# Reading a nanobody interface, one mutant at a time

The target was the C-terminal domain of rat glutathione S-transferase alpha-5.

Target sequence: DMKERALIDMYAEGVADLELMVLYYPYMPPGEKEASLAKIKDKARNRYFPAYEKVLKSHGQDYLVGNKLSRADVSLVELLYHVEEMDPGIVDNFPLLKALRTRVSNLPTVKKFLQPGSQRKPF

Starting nanobody, numbered sequentially along the chain: EVQLVESGGGLVQPGRSLTLSCAASGFTFRGYFTGWYRQAPGKQRELVAAIYRSATLPADSVKGRFTISRDNAKNSIYLQMNSLRPEDTALYYCAAAGGLGRDFLYWGQGTQVTVSS

This is the structural model for those sequences.
Amino acid sequence: DMKERALIDMYAEGVADLELMVLYYPYMPPGEKEASLAKIKDKARNRYFPAYEKVLKSHGQDYLVGNKLSRADVSLVELLYHVEEMDPGIVDNFPLLKALRTRVSNLPTVKKFLQPGSQRKPF
Amino acid sequence: EVQLVESGGGLVQPGRSLTLSCAASGFTFRGYFTGWYRQAPGKQRELVAAIYRSATLPADSVKGRFTISRDNAKNSIYLQMNSLRPEDTALYYCAAAGGLGRDFLYWGQGTQVTVSS
Repeated sequence: DMKERALIDMYAEGVADLELMVLYYPYMPPGEKEASLAKIKDKARNRYFPAYEKVLKSHGQDYLVGNKLSRADVSLVELLYHVEEMDPGIVDNFPLLKALRTRVSNLPTVKKFLQPGSQRKPF
Repeated sequence: EVQLVESGGGLVQPGRSLTLSCAASGFTFRGYFTGWYRQAPGKQRELVAAIYRSATLPADSVKGRFTISRDNAKNSIYLQMNSLRPEDTALYYCAAAGGLGRDFLYWGQGTQVTVSS
């Protein structure tokens, strides 16, 4: 449990690093937006998504940690949706991430939370 | 009613440091995309640093000099400004996005930072 909590925290922090770039993007000066977008796409395709795909491949389980849903999975799925808005089709290159997104998105509570227009509640 | 209240601005010499604070009421910073903006006279408002969960990102123009942080217990965010330059002179605003939206919905009144010799 303690080891699993540490992995959950580590994976969620990795997601947050890229997600912050995505959230920041609309507020960048116009001259910096194209470079930032290219950087986000490059990091997703070549660093972050391959790393999480490798995690899922390494144990063959349905979720990132402990074969059960954690906040790391929810955060990653949110990131997948956001990055795909910027780079349609990118997730098709990562079949395990695509399967995870479908799996997590179809959970009743998460499904309502992830729908377009829904409001994310503070914890 | 959401209120964001900035403090810590002032007149400082180049090369010195300042820490800006922003306390929130009616809103909890934890887990939300939040940040510091600045606006110099005659210029457009620009986001200079943002925080989301544990991740922080300074704008390129202040990278290596400014650091954003959050204290969840005090429900406050901070901007540590080191090696201040005259071009950092601006009115500094605290801002927060709510919900799943990325638009900043809540703004403070601002605190003036003037860097002059």

Every structure and outcome here was computed rather than measured, with each effect drawn from a comparison of predicted interfaces.

## 1. Mutant L100G

The binder's L100, in CDR3, only grazed target residues F113 and Q119. L100G was worth a look, because it improved predicted binding. The glycine formed a backbone-to-backbone hydrogen bond with target R120, and elsewhere binder Y37 gained a contact with target Y27. Removing the side chain probably gave the loop room or freedom to settle against the target. This mutant became the parent sequence, the best design so far and the basis for further edits.

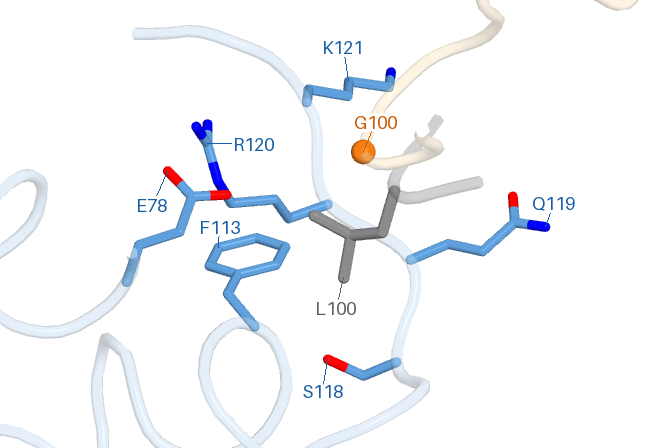
L100G is shown near target F113, Q119 and R120, with the old side chain gray, the new residue orange and the target's residues blue. In every panel, a dashed line is a polar contact in that particular model; only those that persist from model to model count as bonds in the text.

## 2. Mutant Y52N

Y52, in the binder's CDR2, lay against target A16, E19, L20 and L23. In the Y52N mutant, the predicted bond with the target was far weaker than in the parent sequence. The binder could not be placed reliably. A short, polar asparagine probably could not cover this largely nonpolar stretch of helix as the aromatic ring had.

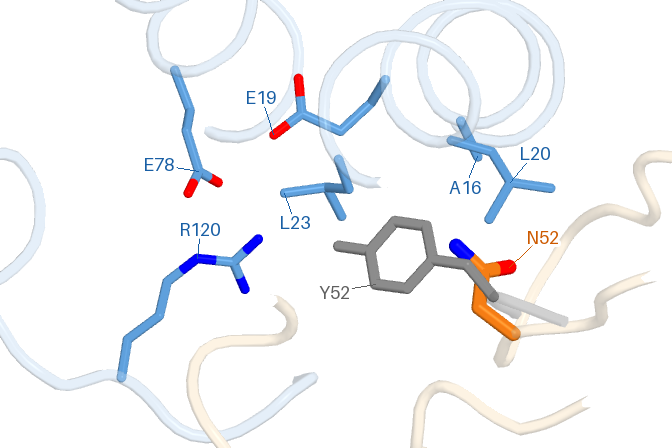
Y52N is shown with target A16, E19, L20 and L23.

## 3. Mutant G31Q

G31, in the binder's CDR1, had no consistent contact with the target. The G31Q mutant's modelled grip was looser than before. Glutamine found no lasting partner either, so the contacts did not explain the loss.

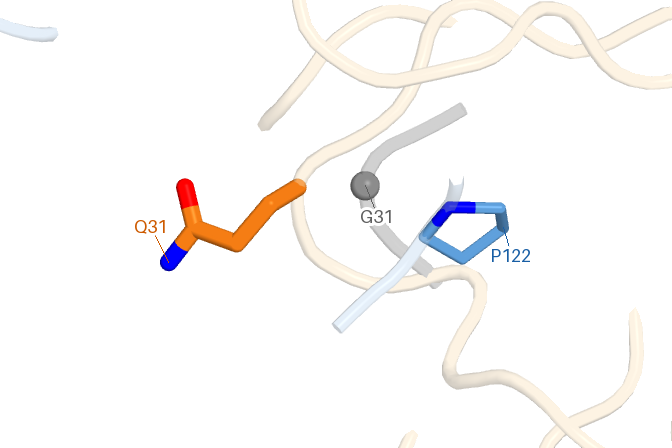
G31Q is shown with target P122.

## 4. Mutant F104Y

The binder's F104, in CDR3, rested against target Y27. F104Y added only a hydroxyl group, and it deserved attention because it severely impaired predicted binding. No dependable arrangement of the complex emerged. The ring may have occupied a snug site with neither room nor a hydrogen-bonding partner for a polar tip.

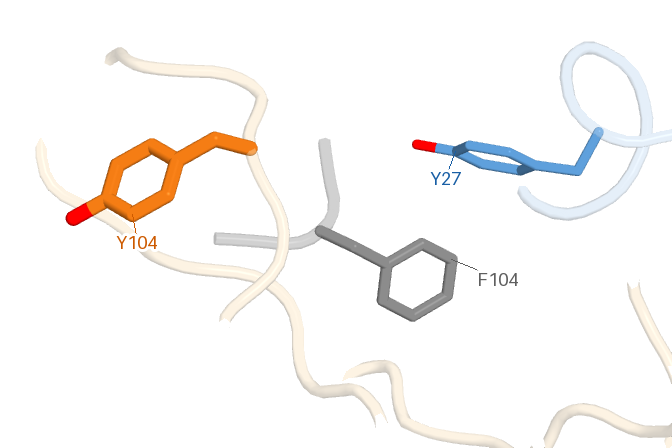
F104Y is shown laid onto the parent's pose, beside target Y27.

## 5. Mutant S54R, G99Y, G100W

Three small binder residues were enlarged together. S54 in CDR2 had brushed target E13, G99 in CDR3 had skimmed target Q119, R120 and K121, and G100 had made the backbone hydrogen bond to R120. The computed bond with the target was much weaker than in the parent sequence, and the binder's position became uncertain. Tryptophan may have crowded a spot where glycine had already beaten leucine, but no single edit could be blamed.

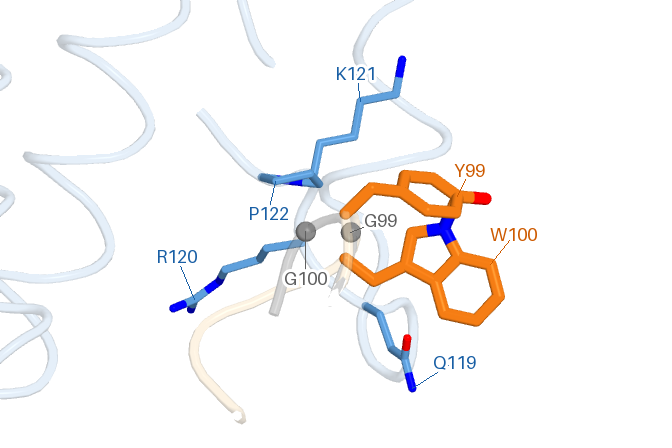
G100W and G99Y are shown with target Q119, R120, K121 and P122.

## 6. Mutant Y32T, F33M, A55I

In the binder's CDR1, Y32 touched target P122 and F33 sat against target L20, L23 and Y27, while A55 in CDR2 also met L20. With all three replaced, the predicted grip was far looser than before. There was no trustworthy pose to inspect. Losing the flat ring of F33 or crowding target L20 with isoleucine could have disturbed the hydrophobic patch, although the three effects could not be separated.

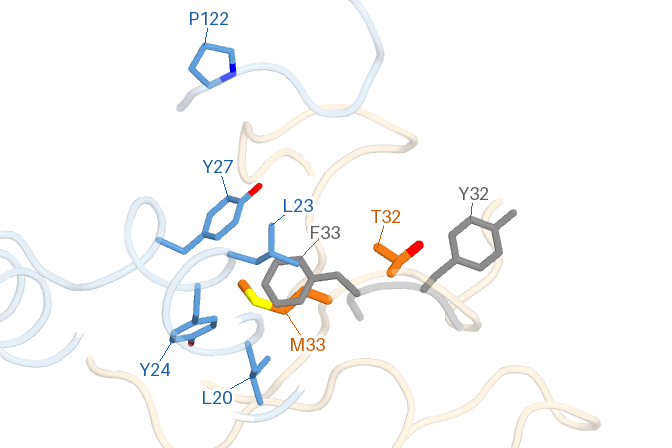
F33M and Y32T are shown with target L20, L23, Y24, Y27 and P122.

## 7. Mutant G100R

The binder's G100 held target R120 through its backbone alone. G100R merited a look, because it impaired predicted binding. The arginine leaned on target S118, and the backbone hydrogen bond disappeared. As with leucine, a long side chain seemed to cost the loop more than its contacts repaid.

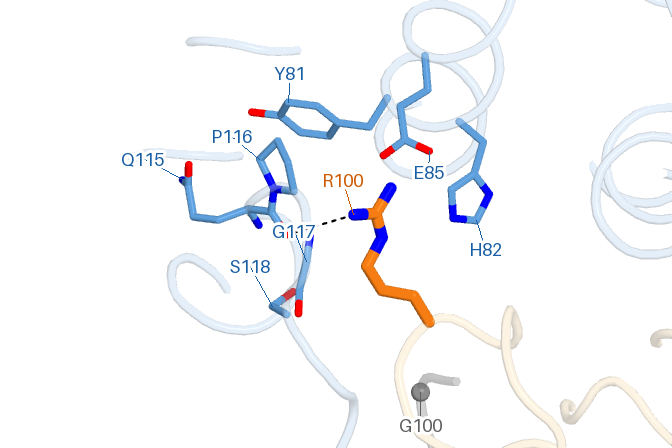
G100R is shown with target H82, E85, G117 and S118.

## 8. Mutant R102L

R102, in the binder's CDR3, pressed against target L23 and H82, made a backbone hydrogen bond to target Y27 and formed a salt bridge with target E85. In the R102L mutant, the modelled bond with the target was far weaker than in the parent sequence. The complex had no reliable geometry. Leucine offered nonpolar surface, but presumably lacked the reach and positive charge needed to engage E85.

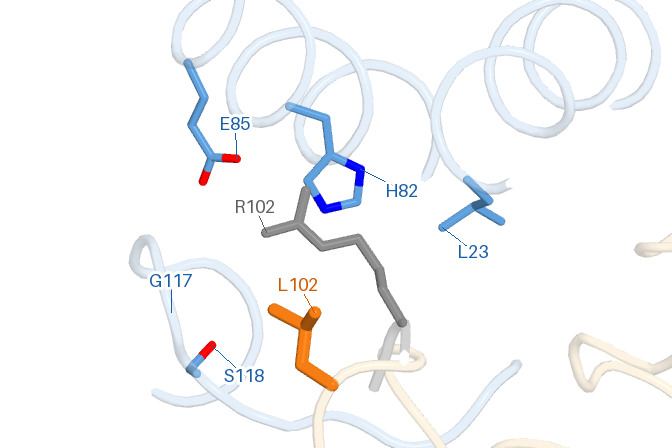
R102L is shown laid onto the parent's pose, with target L23, H82 and E85.

## 9. Mutant A59V

The binder's A59, in CDR2, made a backbone hydrogen bond to target Y24. The A59V mutant's predicted hold was looser than before. Valine kept no steady contact, binder L47 lost its own backbone hydrogen bond to Y24, and binder Y37 left target Y27. A new hydrogen bond from binder R53 to target S75 did not compensate. The larger side chain may have displaced the backbone around Y24.

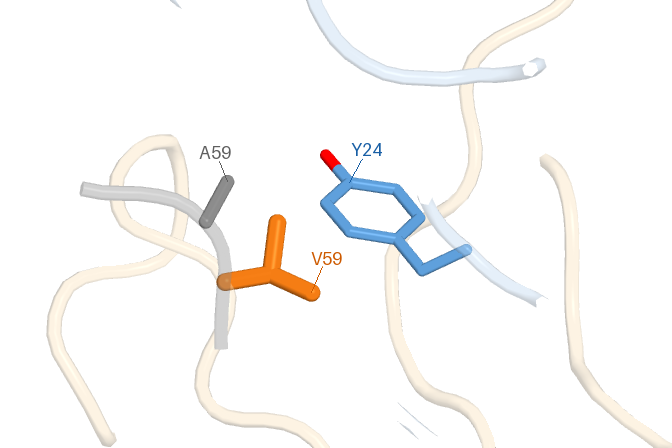
A59V is shown with target Y24.

## 10. Mutant R102N

This edit replaced the binder arginine that engaged target L23, Y27, H82 and E85 with a small, neutral amide. R102N was instructive, because it sharply reduced predicted binding. The binder could not be positioned with confidence. Since neither leucine nor asparagine could stand in, the site probably depended on arginine's combination of length and charge.

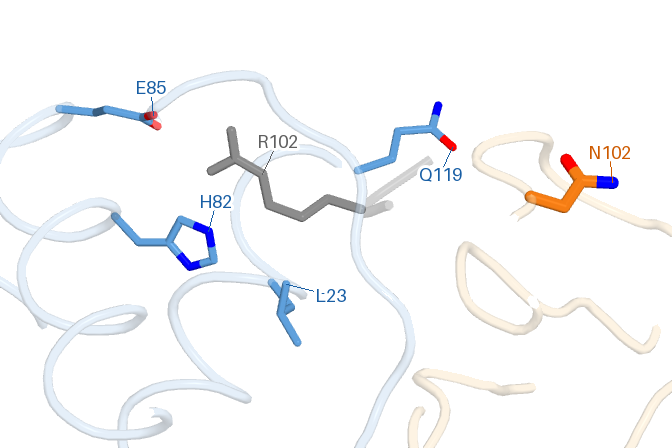
R102N is shown laid onto the parent's pose, with target L23, H82, E85 and Q119.

## 11. Mutant G31R, R53S, P58I

The binder's G31 had no regular partner. In CDR2, R53 touched target A16 while lying near the like charge of target R71, and P58 grazed target Y24. In the triple mutant, the expected bond with the target was much weaker than in the parent sequence. No clear pose emerged, so the cause stayed open. Any relief of charge repulsion at position 53 was apparently outweighed.

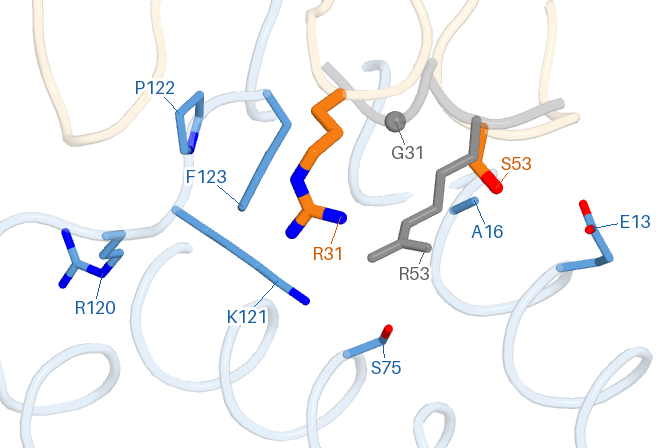
R53S and G31R are shown with target E13, A16, R120 and P122.

## 12. Mutant A50I

A50, in the binder's CDR2, made only glancing contact with target L20. The A50I mutant's computed grip was far looser than before, and its placement was unreliable. A light contact need not mean spare room: alanine may have fitted a gap too tight for a branched side chain.

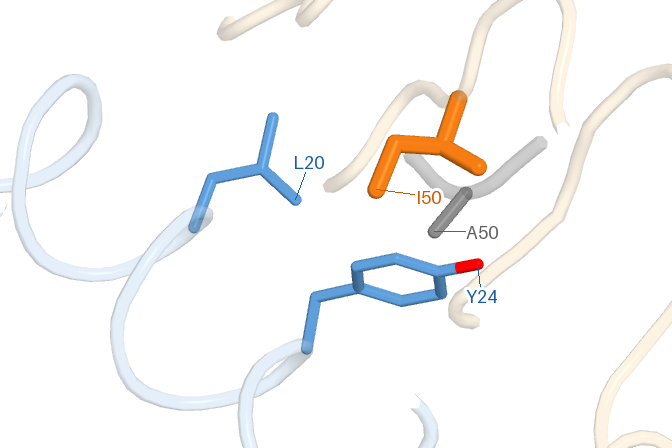
A50I is shown with target L20 and Y24.

## 13. Mutant P58Q, G99Y, L105Q

The binder's P58 brushed target Y24, G99 skimmed target Q119, R120 and K121, and L105 in CDR3 had no stable contact. This combination was worth examining, because it greatly improved predicted binding. Y99 now lay against target Q119, R120 and P122, whereas Q58 still only brushed Y24 and Q105 found no partner.

A broad ring covering the target loop was a plausible reason, but no mutant isolated it. G99Y had also appeared in mutant 5, so the accompanying edits evidently mattered. All three edits were carried into the new parent sequence.

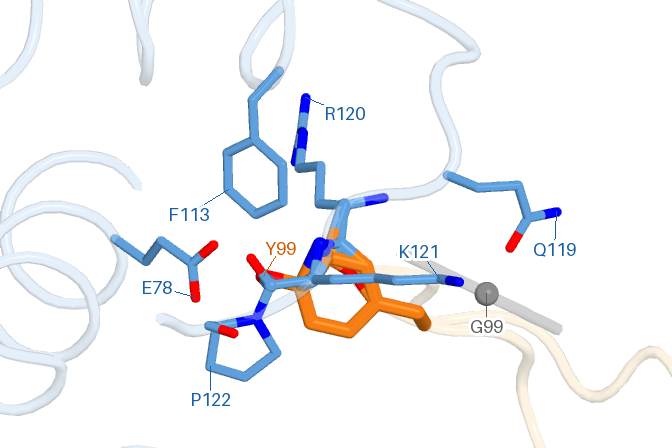
G99Y is shown with target Q119, R120, K121 and P122.

## 14. Mutant G100A

In the new parent sequence, binder G100 only lightly touched target R120. In the G100A mutant, the predicted bond with the target was weaker. This was so even though alanine made a backbone-to-backbone hydrogen bond with R120, so that interaction alone could not explain the preference for glycine. Glycine's flexibility or minimal size better accounted for its advantage over leucine, arginine and alanine.

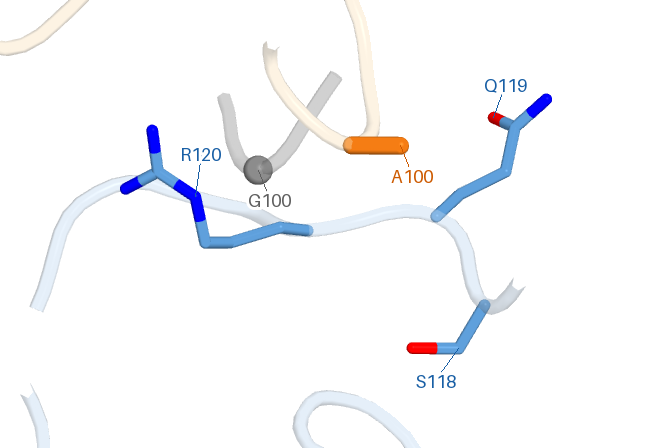
G100A is shown with target S118, Q119 and R120.

## 15. Mutant Y32A

The binder's Y32 had earlier touched target P122, but in this parent sequence it had no persistent contact. The Y32A mutant's modelled grip was tighter than before. Alanine made no steady contact either, leaving the gain without a direct explanation. Trimming the ring may have eased the fit of the binder's loops now that Y99 lay against P122. Y32A joined the parent sequence.

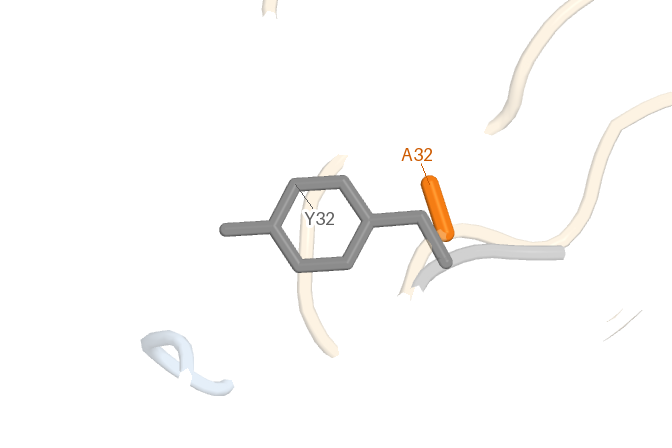
Y32A is shown with no target residue close enough to be drawn.

## 16. Mutant A50V, A59Y, D103I

Binder A50 now rested on target Y24, A59 made its backbone hydrogen bond to the same residue, and D103 in CDR3 grazed target Y27. These edits deserved a look, because together they severely impaired predicted binding.

The binder shifted on the target. V50 met target L20 and Y24, Y59 traded the hydrogen bond for contact with target P29, and I103 brushed target Y27 and Q119. Elsewhere, binder L57 lost target M21, and binder Y99 lost target R120 and P122. Extra bulk around Y24 may have levered the binder out of position.

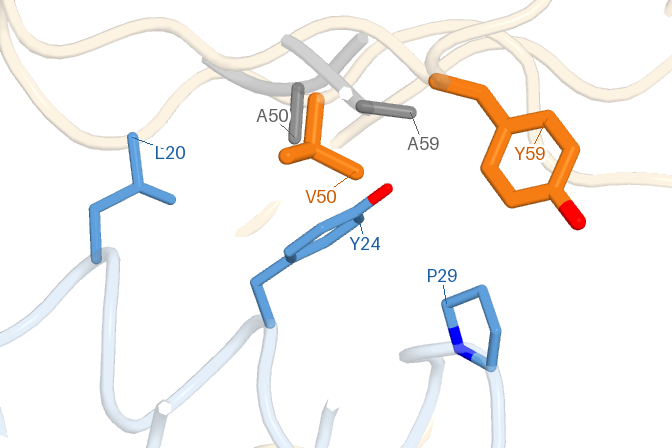
A59Y and A50V are shown with target L20, Y24 and P29.

## 17. Mutant Y52W, L57I, Q58P

All three edits fell in the binder's CDR2. Y52 covered target A16, E19, L20 and L23 and hydrogen-bonded to target R120, L57 lay on target L20, M21 and Y24, and Q58 grazed Y24. The computed bond with the target was weaker than in the parent sequence.

I57 and P58 kept their predecessors' contacts, but W52 lost both L20 and the hydrogen bond. Binder A55 gained target D17, while binder R53 left A16 and binder A59 lost its hydrogen bond to Y24. Tryptophan's different shape and missing hydroxyl were plausible causes, though the other edits could have contributed.

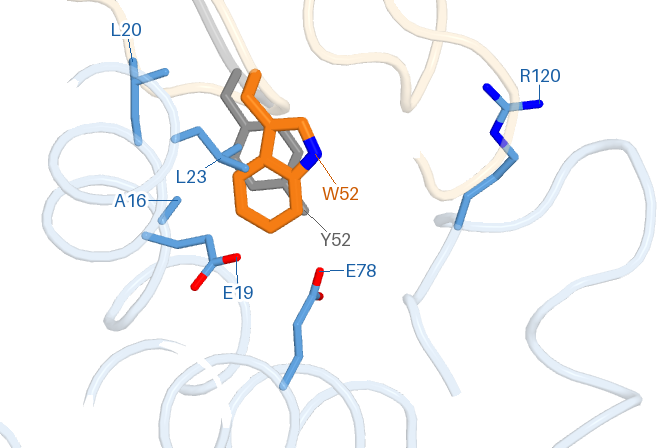
Y52W is shown with target A16, E19, L20, L23 and R120.

## 18. Mutant A50V, G100A, R102D

Binder A50 touched target Y24, G100 skimmed target S118 and R120, and R102 engaged target L23, Y27, H82 and E85. The triple mutant's predicted grip was far looser than before.

V50 added target L20, and A100 brushed L23 and R120. D102 lost the arginine's interactions and only grazed target Y27, Q119 and K121. Binder A59 also lost its hydrogen bond to Y24, and binder Y99 left target P122. Reversing the charge that had paired with E85 probably hurt, but G100A had been unfavorable alone, and A50V was also suspect.

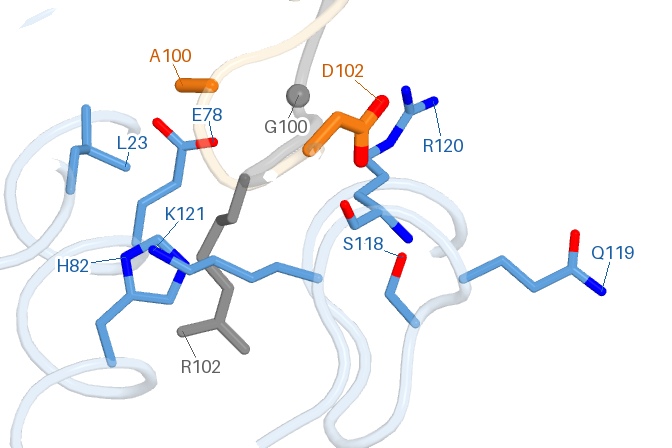
R102D and G100A are shown with target L23, H82, Q119, R120 and K121.

## What this target wants from a binder

The best design was mutant 15, which carried Y32A, P58Q, G99Y, L100G and L105Q. Its interface was modelled with confidence, and its predicted binding was far better than that of the starting nanobody.

Final sequence: EVQLVESGGGLVQPGRSLTLSCAASGFTFRGAFTGWYRQAPGKQRELVAAIYRSATLQADSVKGRFTISRDNAKNSIYLQMNSLRPEDTALYYCAAAGYGGRDFQYWGQGTQVTVSS

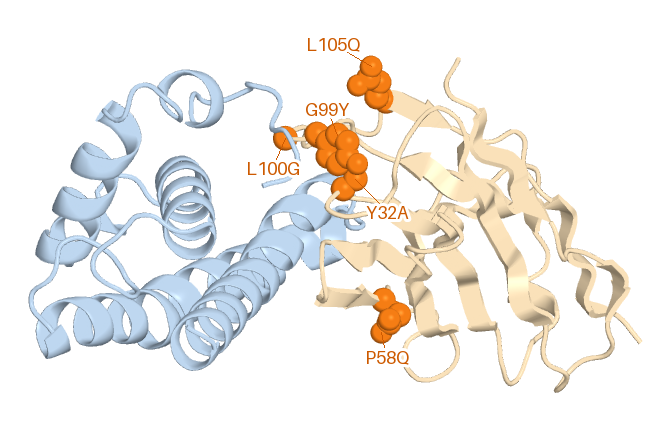
The whole final complex is shown with the target pale blue, the binder pale orange and the side chains that differ from the start as orange spheres.

The predictions favored aromatic and nonpolar side chains over the helical patch formed by target L20, L23, Y24 and Y27. Binder F33, L47, Y52, L57 and F104 supplied that cover, with tyrosine preferred at 52 and phenylalanine at 104. Alanines at binder positions 50 and 59 suited the space around target Y24, which made backbone hydrogen bonds with binder L47 and A59.

In CDR3, the predictions favored a long, positive arginine at 102 to reach target E85, and glycine at 100. Tyrosine at 99 covered the target loop at R120 and P122, although its benefit was seen only alongside Q58 and Q105. In CDR1, glycine at 31 and alanine at 32 were preferred without making steady contacts.

The edits to avoid, by these predictions, were those that added bulk at binder positions 50, 59 or 100, removed the ring at 52, put a hydroxyl on F104 or gave up the arginine at 102.